# Designing a minibinder against a phage XkdN-like protein

The site on this phage XkdN-like protein from Clostridia poses a problem of mixed chemistry. Its helices present leucine, valine and alanine side chains, with acidic residues, asparagines and glycine-containing loops close by. A binder has to cover the nonpolar surface without leaving the neighboring polar groups buried and unpaired.

Target sequence: MAKIIDITDKLNFEQKPQIKIKDTVLTVNDEAVALLEILPKLNGNVTPETISDMCNILFDESEMQKLKKLKLNFEDFTTLVQSAVELVAGGEEPGETATLATT

Starting binder, 81 residues: SSEEEADERLARRLLPQFRRLRRIAERLPEDSSKEIRQRLRNAETIFRIYLKLKKRGAPEAAREGLRIFERVLDEIEEELQ

Folding the sequences together gives this model.
Amino acid sequence: MAKIIDITDKLNFEQKPQIKIKDTVLTVNDEAVALLEILPKLNGNVTPETISDMCNILFDESEMQKLKKLKLNFEDFTTLVQSAVELVAGGEEPGETATLATT
Amino acid sequence: SSEEEADERLARRLLPQFRRLRRIAERLPEDSSKEIRQRLRNAETIFRIYLKLKKRGAPEAAREGLRIFERVLDEIEEELQ
Repeated sequence: MAKIIDITDKLNFEQKPQIKIKDTVLTVNDEAVALLEILPKLNGNVTPETISDMCNILFDESEMQKLKKLKLNFEDFTTLVQSAVELVAGGEEPGETATLATT
Repeated sequence: SSEEEADERLARRLLPQFRRLRRIAERLPEDSSKEIRQRLRNAETIFRIYLKLKKRGAPEAAREGLRIFERVLDEIEEELQ
């Protein structure tokens, strides 16, 4: 007989962060691999290429289709991507930002 | 791990540098400091990613974030001199 084990209770399914723009909700990829790929994009001058690369890291294909329907100009697109980066980088607790601000 | 302890020591040394650079940037005219202020916001984001990766048990990835944080701060400081 095949052995089946259920490990659902042993897993931690964390809800992914989301950005709302009017009636559109975009789910943002906050996986460790995505965060690792974002790091070198923040290490220098922010360029249109850097913004595009981070967008492709943070949004999967289905989210990209939603984003394209918004028809954002470049300035608003850049703002959206930077907001998404800050969202996924934000700590699980608000106090992490205060640590950087205080002391 | 001794590597994680060294990383935490580095982070503690870098935070005063970050705070000092932020204070310096706040005193600069806005027209001449917009890019430096953005780079400091990016550095803060990098440090938050370091904390998140460390909390998620990815110490090697977290170290990469910390090294980038250090490099960005050193570059900003050099430009301000």

All structures here are predicted, and each verdict on binding rests on a computed assessment of the interface, not a measurement. Every mutant is built from and compared with the best design so far, called the reference.

## 1. Leucine 51 to tyrosine

Leu51, on binder helix 2, only grazes target Glu96. With tyrosine there, the mutant comes out about level in the prediction, and the reference stays. Tyr51 finds no lasting partner, while binder Phe18 loses target Leu100 and binder Arg19 loses its backbone hydrogen bonds to target Thr99 and Thr102. Those contacts may contribute little.

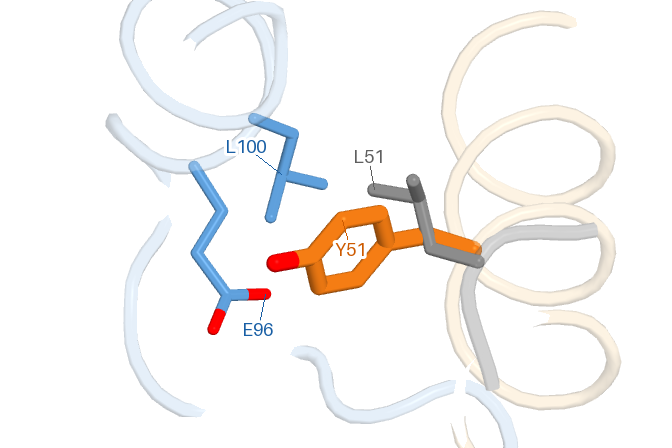
Leucine 51 to tyrosine near target Glu96 and Leu100, with the old side chain gray, the new one orange and target residues blue. The close-ups each come from a single predicted structure, whose polar contacts are dashed; only those that persist from model to model count as bonds in the text.

## 2. Glutamate 44 to arginine, alanine 61 to isoleucine, glycine 65 to serine

Binder Glu44, on helix 2, rests against target Leu100. On helix 3, Ala61 brushes target Leu36 and Leu39, and Gly65 brushes Leu39. The calculation strongly disfavors the combination. Ile61 and Ser65 now meet Leu36 and Leu39 respectively, but Arg44 has no stable contact and the binder shifts. Either the charge reversal or the added bulk could be responsible.

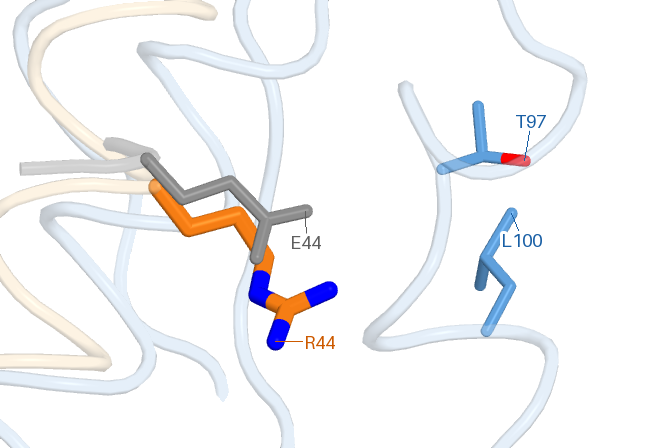
Glutamate 44 to arginine, with target Thr97 and Leu100.

## 3. Leucine 15 to phenylalanine, threonine 45 to arginine, lysine 52 to phenylalanine

Leu15, on binder helix 1, lightly touches target Leu100. On helix 2, Thr45 lies against target Leu42, while Lys52 contacts target Leu35 and hydrogen-bonds to the Val88 backbone. This mutant comes out far behind, and the prediction cannot place it reliably on the target. A long, charged arginine facing Leu42 is a plausible cause, although the substitutions are not separated here.

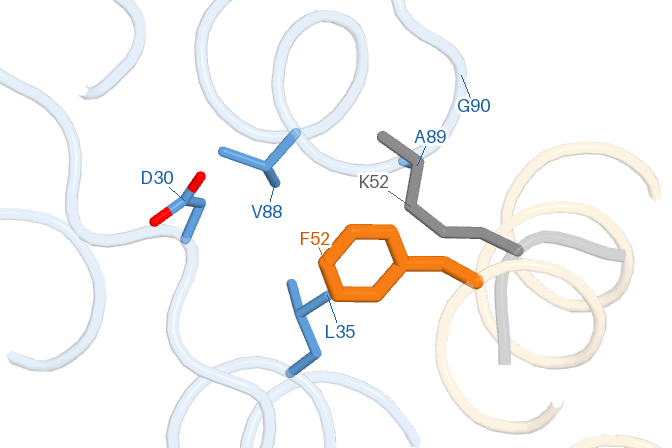
Lysine 52 to phenylalanine, with target Asp30, Leu35, Val88, Ala89 and Gly90.

## 4. Lysine 55 to tyrosine

Lys55, on binder helix 2, has no consistent contact with the target. Tyrosine is disfavored by the calculation. The ring gains no partner, and binder Arg19 and Arg22 lose hydrogen bonds to the backbone of target Thr99, Leu100 and Ala101. The contacts do not explain how the effect reaches helix 1.

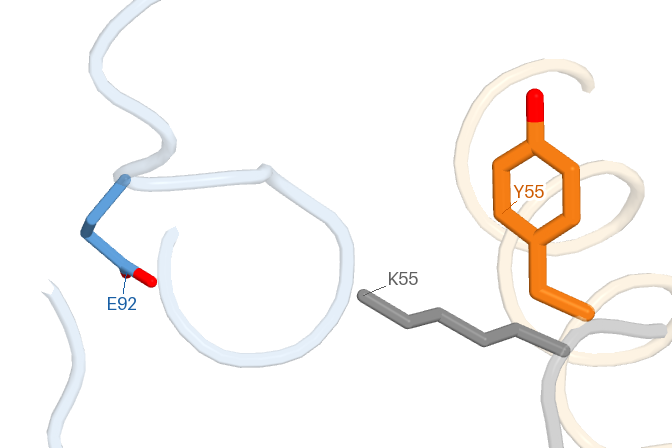
Lysine 55 to tyrosine, with target Glu92.

## 5. Arginine 22 to proline, phenylalanine 47 to isoleucine, lysine 55 to methionine

Arg22, on binder helix 1, hydrogen-bonds to the backbone of target Leu100 and Ala101. On helix 2, Phe47 leans on that same leucine and Lys55 has no regular partner. The mutant falls far behind in the prediction, with no dependable binding arrangement. Proline may disrupt helix 1, and isoleucine may cover Leu100 less well, but neither effect is isolated.

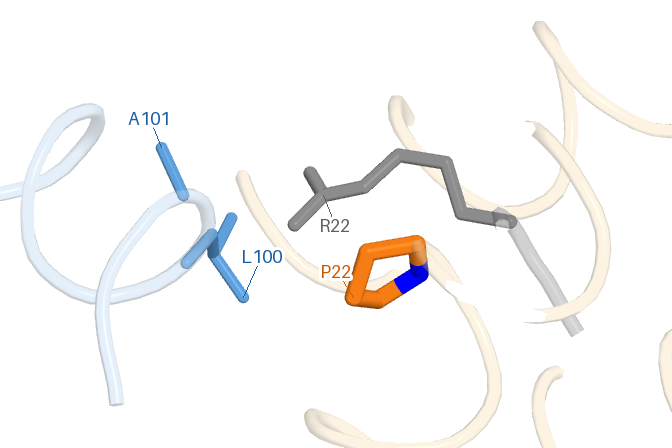
Arginine 22 to proline, overlaid on the reference pose beside target Leu100 and Ala101.

## 6. Isoleucine 46 to tryptophan

Ile46, on binder helix 2, nestles against target Leu39 and Leu42. This single substitution is heavily disfavored by the calculation, and no trustworthy complex emerges. The space by these leucines probably suits a compact aliphatic group and cannot accommodate a rigid indole ring.

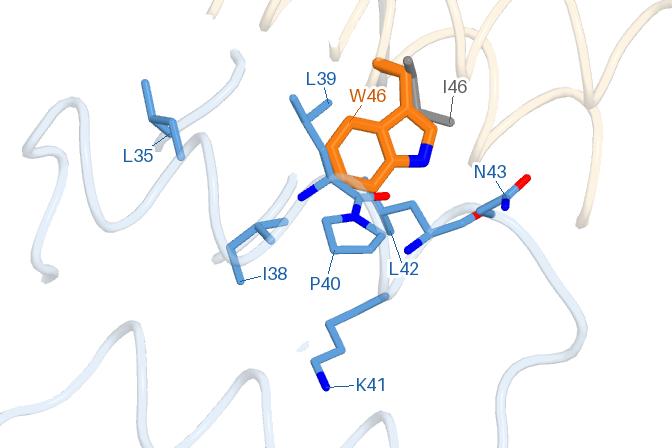
Isoleucine 46 to tryptophan, overlaid on the reference pose among target residues including Leu35, Leu39, Leu42 and Asn43.

## 7. Aspartate 74 to alanine

Asp74 sits on binder helix 3 without engaging the target. The alanine mutant comes out ahead in the prediction and becomes the reference. Ala74 makes no target contact either. Binder Arg19 releases target Thr102 and Thr103, and binder Arg48 loses its hydrogen bond to target Thr97, so the contacts do not explain the gain. Alanine's greater helix propensity may stabilize the binder itself.

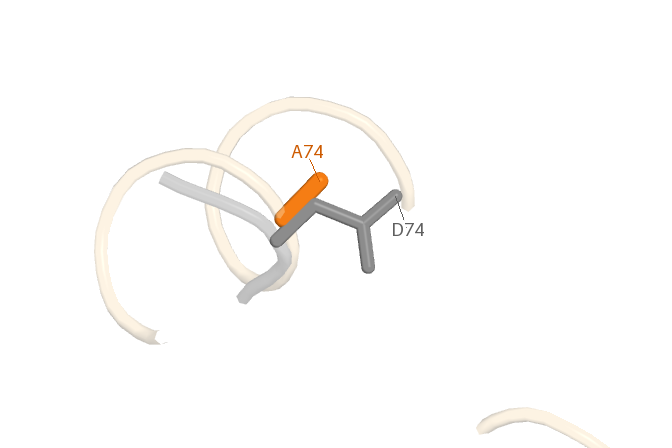
Aspartate 74 to alanine, with no target residue near enough to draw.

## 8. Leucine 15 to phenylalanine

In the new reference, binder Leu15 sits against target Leu100. Phenylalanine alone leaves the prediction essentially unchanged and is not kept. The ring contacts both Leu100 and Ala101, and binder Arg56 regains a salt bridge to target Glu14. This tolerance suggests that mutant 3 suffers from its changes at 45 or 52, though its background differs by a residue.

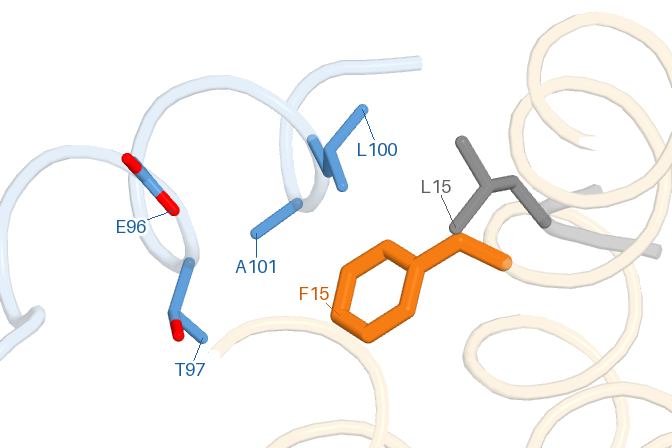
Leucine 15 to phenylalanine, with target Glu96, Thr97, Leu100 and Ala101.

## 9. Leucine 53 to glycine

Leu53, on binder helix 2, covers target Ala32 and Leu35. Glycine puts the mutant far behind in the prediction. Both contacts disappear, as do those of binder Asn42 with target Leu42 and binder Val72 with target Asn43, although binder Glu64 picks up target Leu39. Removing the side chain probably leaves a hydrophobic gap and may also loosen the helix.

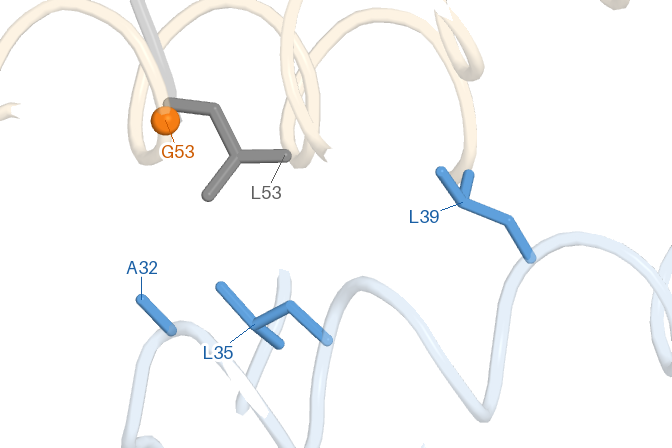
Leucine 53 to glycine, with target Ala32, Leu35 and Leu39.

## 10. Leucine 51 to arginine

Binder Leu51 lies against target Glu96 in this reference. The calculation has no real preference between arginine and leucine, so leucine stays. The binder shifts, and Arg51 contacts target Glu92 and hydrogen-bonds to its backbone. Since tyrosine is also neutral here, this looks like a permissive edge position, where a new hydrogen bond may merely replace one to water.

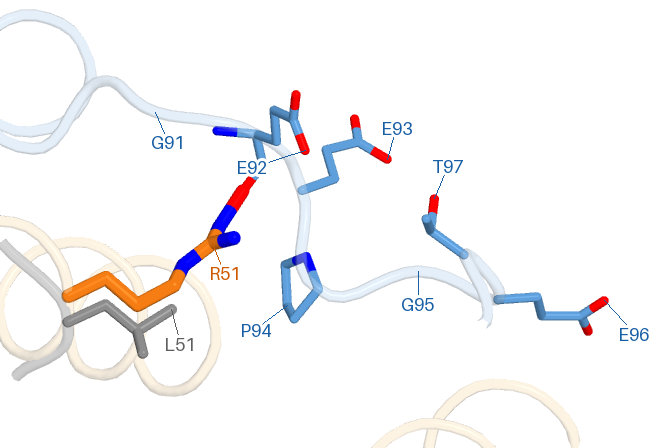
Leucine 51 to arginine, beside the target stretch from Gly91 to Thr97.

## 11. Arginine 48 to lysine

Arg48, on binder helix 2, reaches target Ala89 and Thr97. Lysine roughly ties with it in the prediction and is not carried forward. Lys48 retains only the Ala89 contact. Both residues offer a hydrocarbon stem and a positive tip, so arginine's guanidinium group and the Thr97 contact appear dispensable.

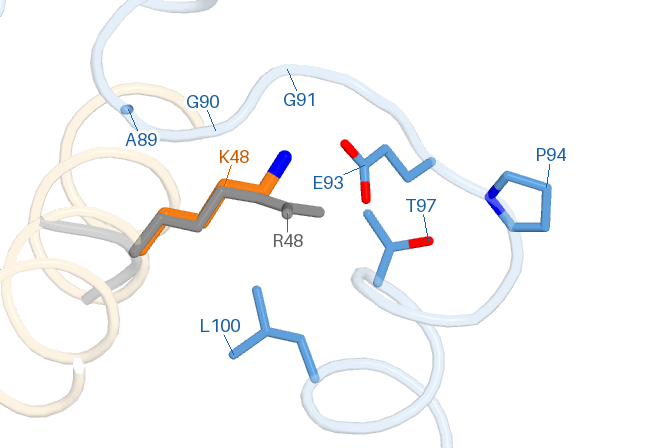
Arginine 48 to lysine, with target residues including Ala89, Glu93, Thr97 and Leu100.

## 12. Phenylalanine 47 to lysine

The ring of binder Phe47 lies against target Leu100. Lysine is disfavored by a wide margin in the calculation. It only skims target Thr97, while binder Leu51 moves onto Leu100 and binder Arg48 meets target Gly91. A flexible, charged chain is probably a poor replacement for the ring's nonpolar surface, a loss that could also contribute in mutant 5.

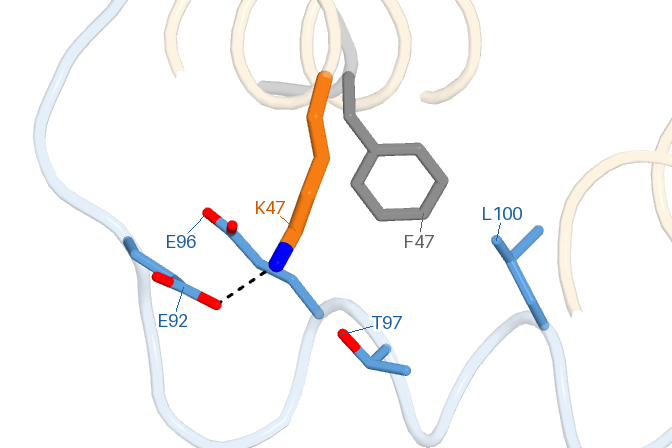
Phenylalanine 47 to lysine, with target Glu92, Glu96, Thr97 and Leu100.

## 13. Arginine 23 to glutamate

Arg23, on binder helix 1, makes marginal contact with target Thr103. Reversing its charge is about neutral in the prediction, and the reference stands. Glu23 has no persistent target partner, which fits a peripheral position where charge matters little.

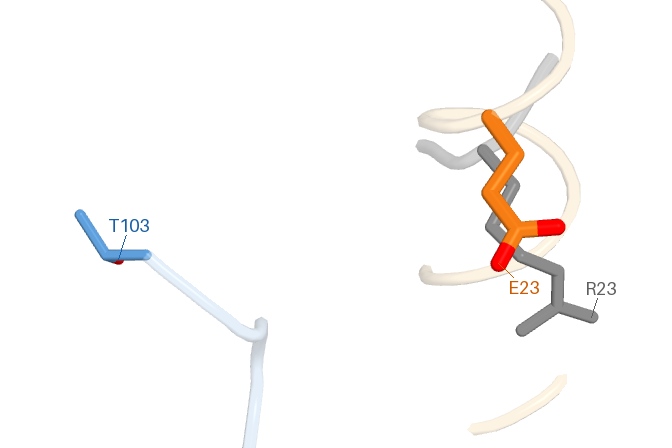
Arginine 23 to glutamate, with target Thr103.

## 14. Leucine 15 to isoleucine

Binder Leu15, which contacts target Leu100, is exchanged for its isomer. The mutant comes out far behind in the prediction. Ile15 still touches Leu100 and adds target Thr99, so the contacts offer no explanation. Leucine and the tolerated phenylalanine both branch farther from the backbone, which suggests that isoleucine's beta branch fits poorly in this part of helix 1.

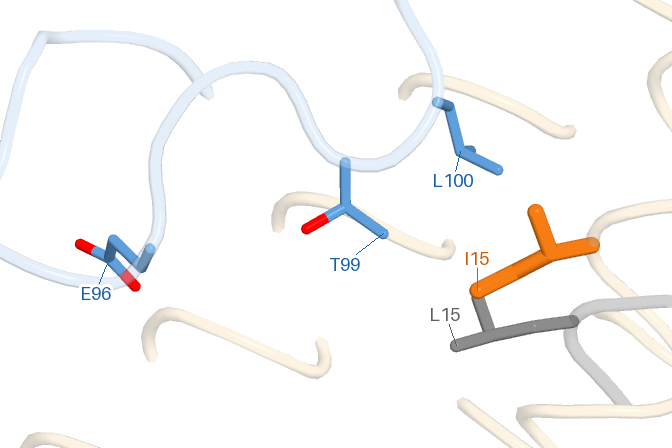
Leucine 15 to isoleucine, with target Glu96, Thr99 and Leu100.

## 15. Threonine 45 to isoleucine, leucine 53 to phenylalanine, glutamate 75 to glycine

On binder helix 2, Thr45 meets target Leu42, and Leu53 meets target Ala32 and Leu35. Glu75, on helix 3, just reaches target Asn43. The combination is favored by the calculation, and all three substitutions enter the reference.

Ile45 keeps Leu42 and adds target Val85 and Glu86, Phe53 extends its coverage to target Leu36, and Gly75 has no stable contact. Binder Gln38 gains target Val46. Binder Lys52 trades its hydrogen bond to target Val88 for contact with Ala89, and binder Arg56 loses its salt bridge and hydrogen bond to target Asp30. Broader nonpolar coverage plausibly outweighs these polar losses, but no single substitution can take the credit.

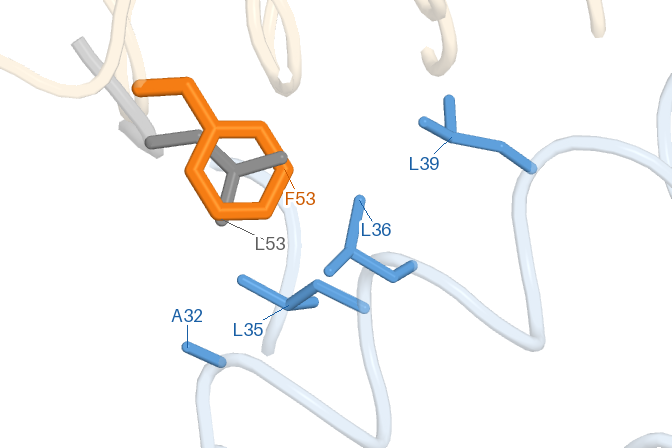
Leucine 53 to phenylalanine, with target Ala32, Leu35, Leu36 and Leu39.

## 16. Arginine 71 to glutamine

Arg71, on binder helix 3, has only a glancing contact with target Asn43. Glutamine comes out ahead in the prediction and is kept. Gln71 hydrogen-bonds to Asn43, probably because its shorter side chain places an amide, able both to donate and to accept, at a suitable distance.

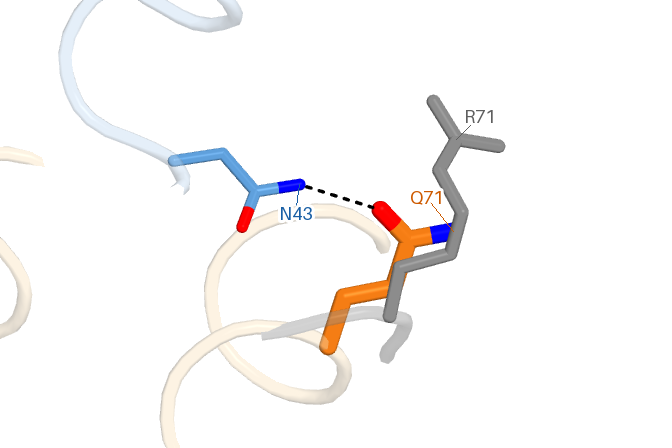
Arginine 71 to glutamine, with target Asn43.

## The resulting design and what the target wants

Mutant 16 is the best design overall. It comes out far ahead of the start in the prediction, and its interface is modelled with confidence. It carries threonine 45 to isoleucine, leucine 53 to phenylalanine, arginine 71 to glutamine, aspartate 74 to alanine and glutamate 75 to glycine.

Final sequence: SSEEEADERLARRLLPQFRRLRRIAERLPEDSSKEIRQRLRNAEIIFRIYLKFKKRGAPEAAREGLRIFEQVLAGIEEELQ

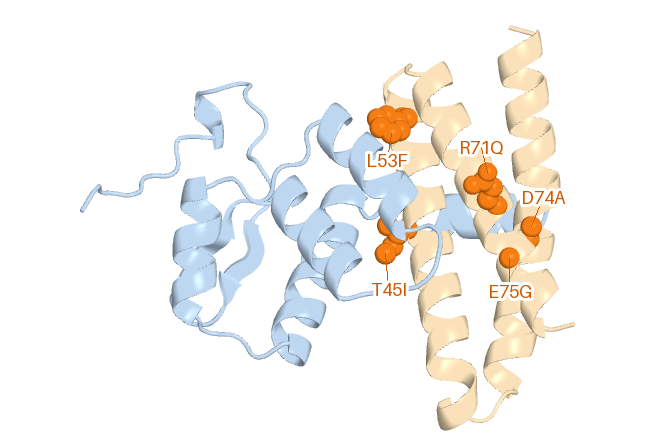
The whole final complex, with the target pale blue, the binder pale orange and side chains that differ from the start as orange spheres.

The predictions favor a closely fitted hydrophobic face on binder helix 2. Ile45, Ile46, Ile49 and Phe53 together cover target Ala32, Leu35, Leu36, Leu39, Leu42, Val85 and Ala89, with support from binder Lys52. Around target Leu100, they favor keeping binder Phe47, with leucine or phenylalanine at position 15. At target Asn43, they favor a neutral hydrogen-bonding partner, binder Gln71, flanked by Ile68 and Val72. Away from the interface, alanine is preferred to aspartate at binder position 74.

Binder positions 23, 48 and 51 tolerate the substitutions tried, and several polar contacts of the starting design disappear as predicted binding improves. The calculation argues against tryptophan at 46, lysine at 47, glycine at 53, isoleucine at 15 and, less strongly, tyrosine at 55. Proline at 22, arginine at 44 or 45, phenylalanine at 52 and added bulk at 61 and 65 also call for caution, although they are disfavored only as parts of combinations.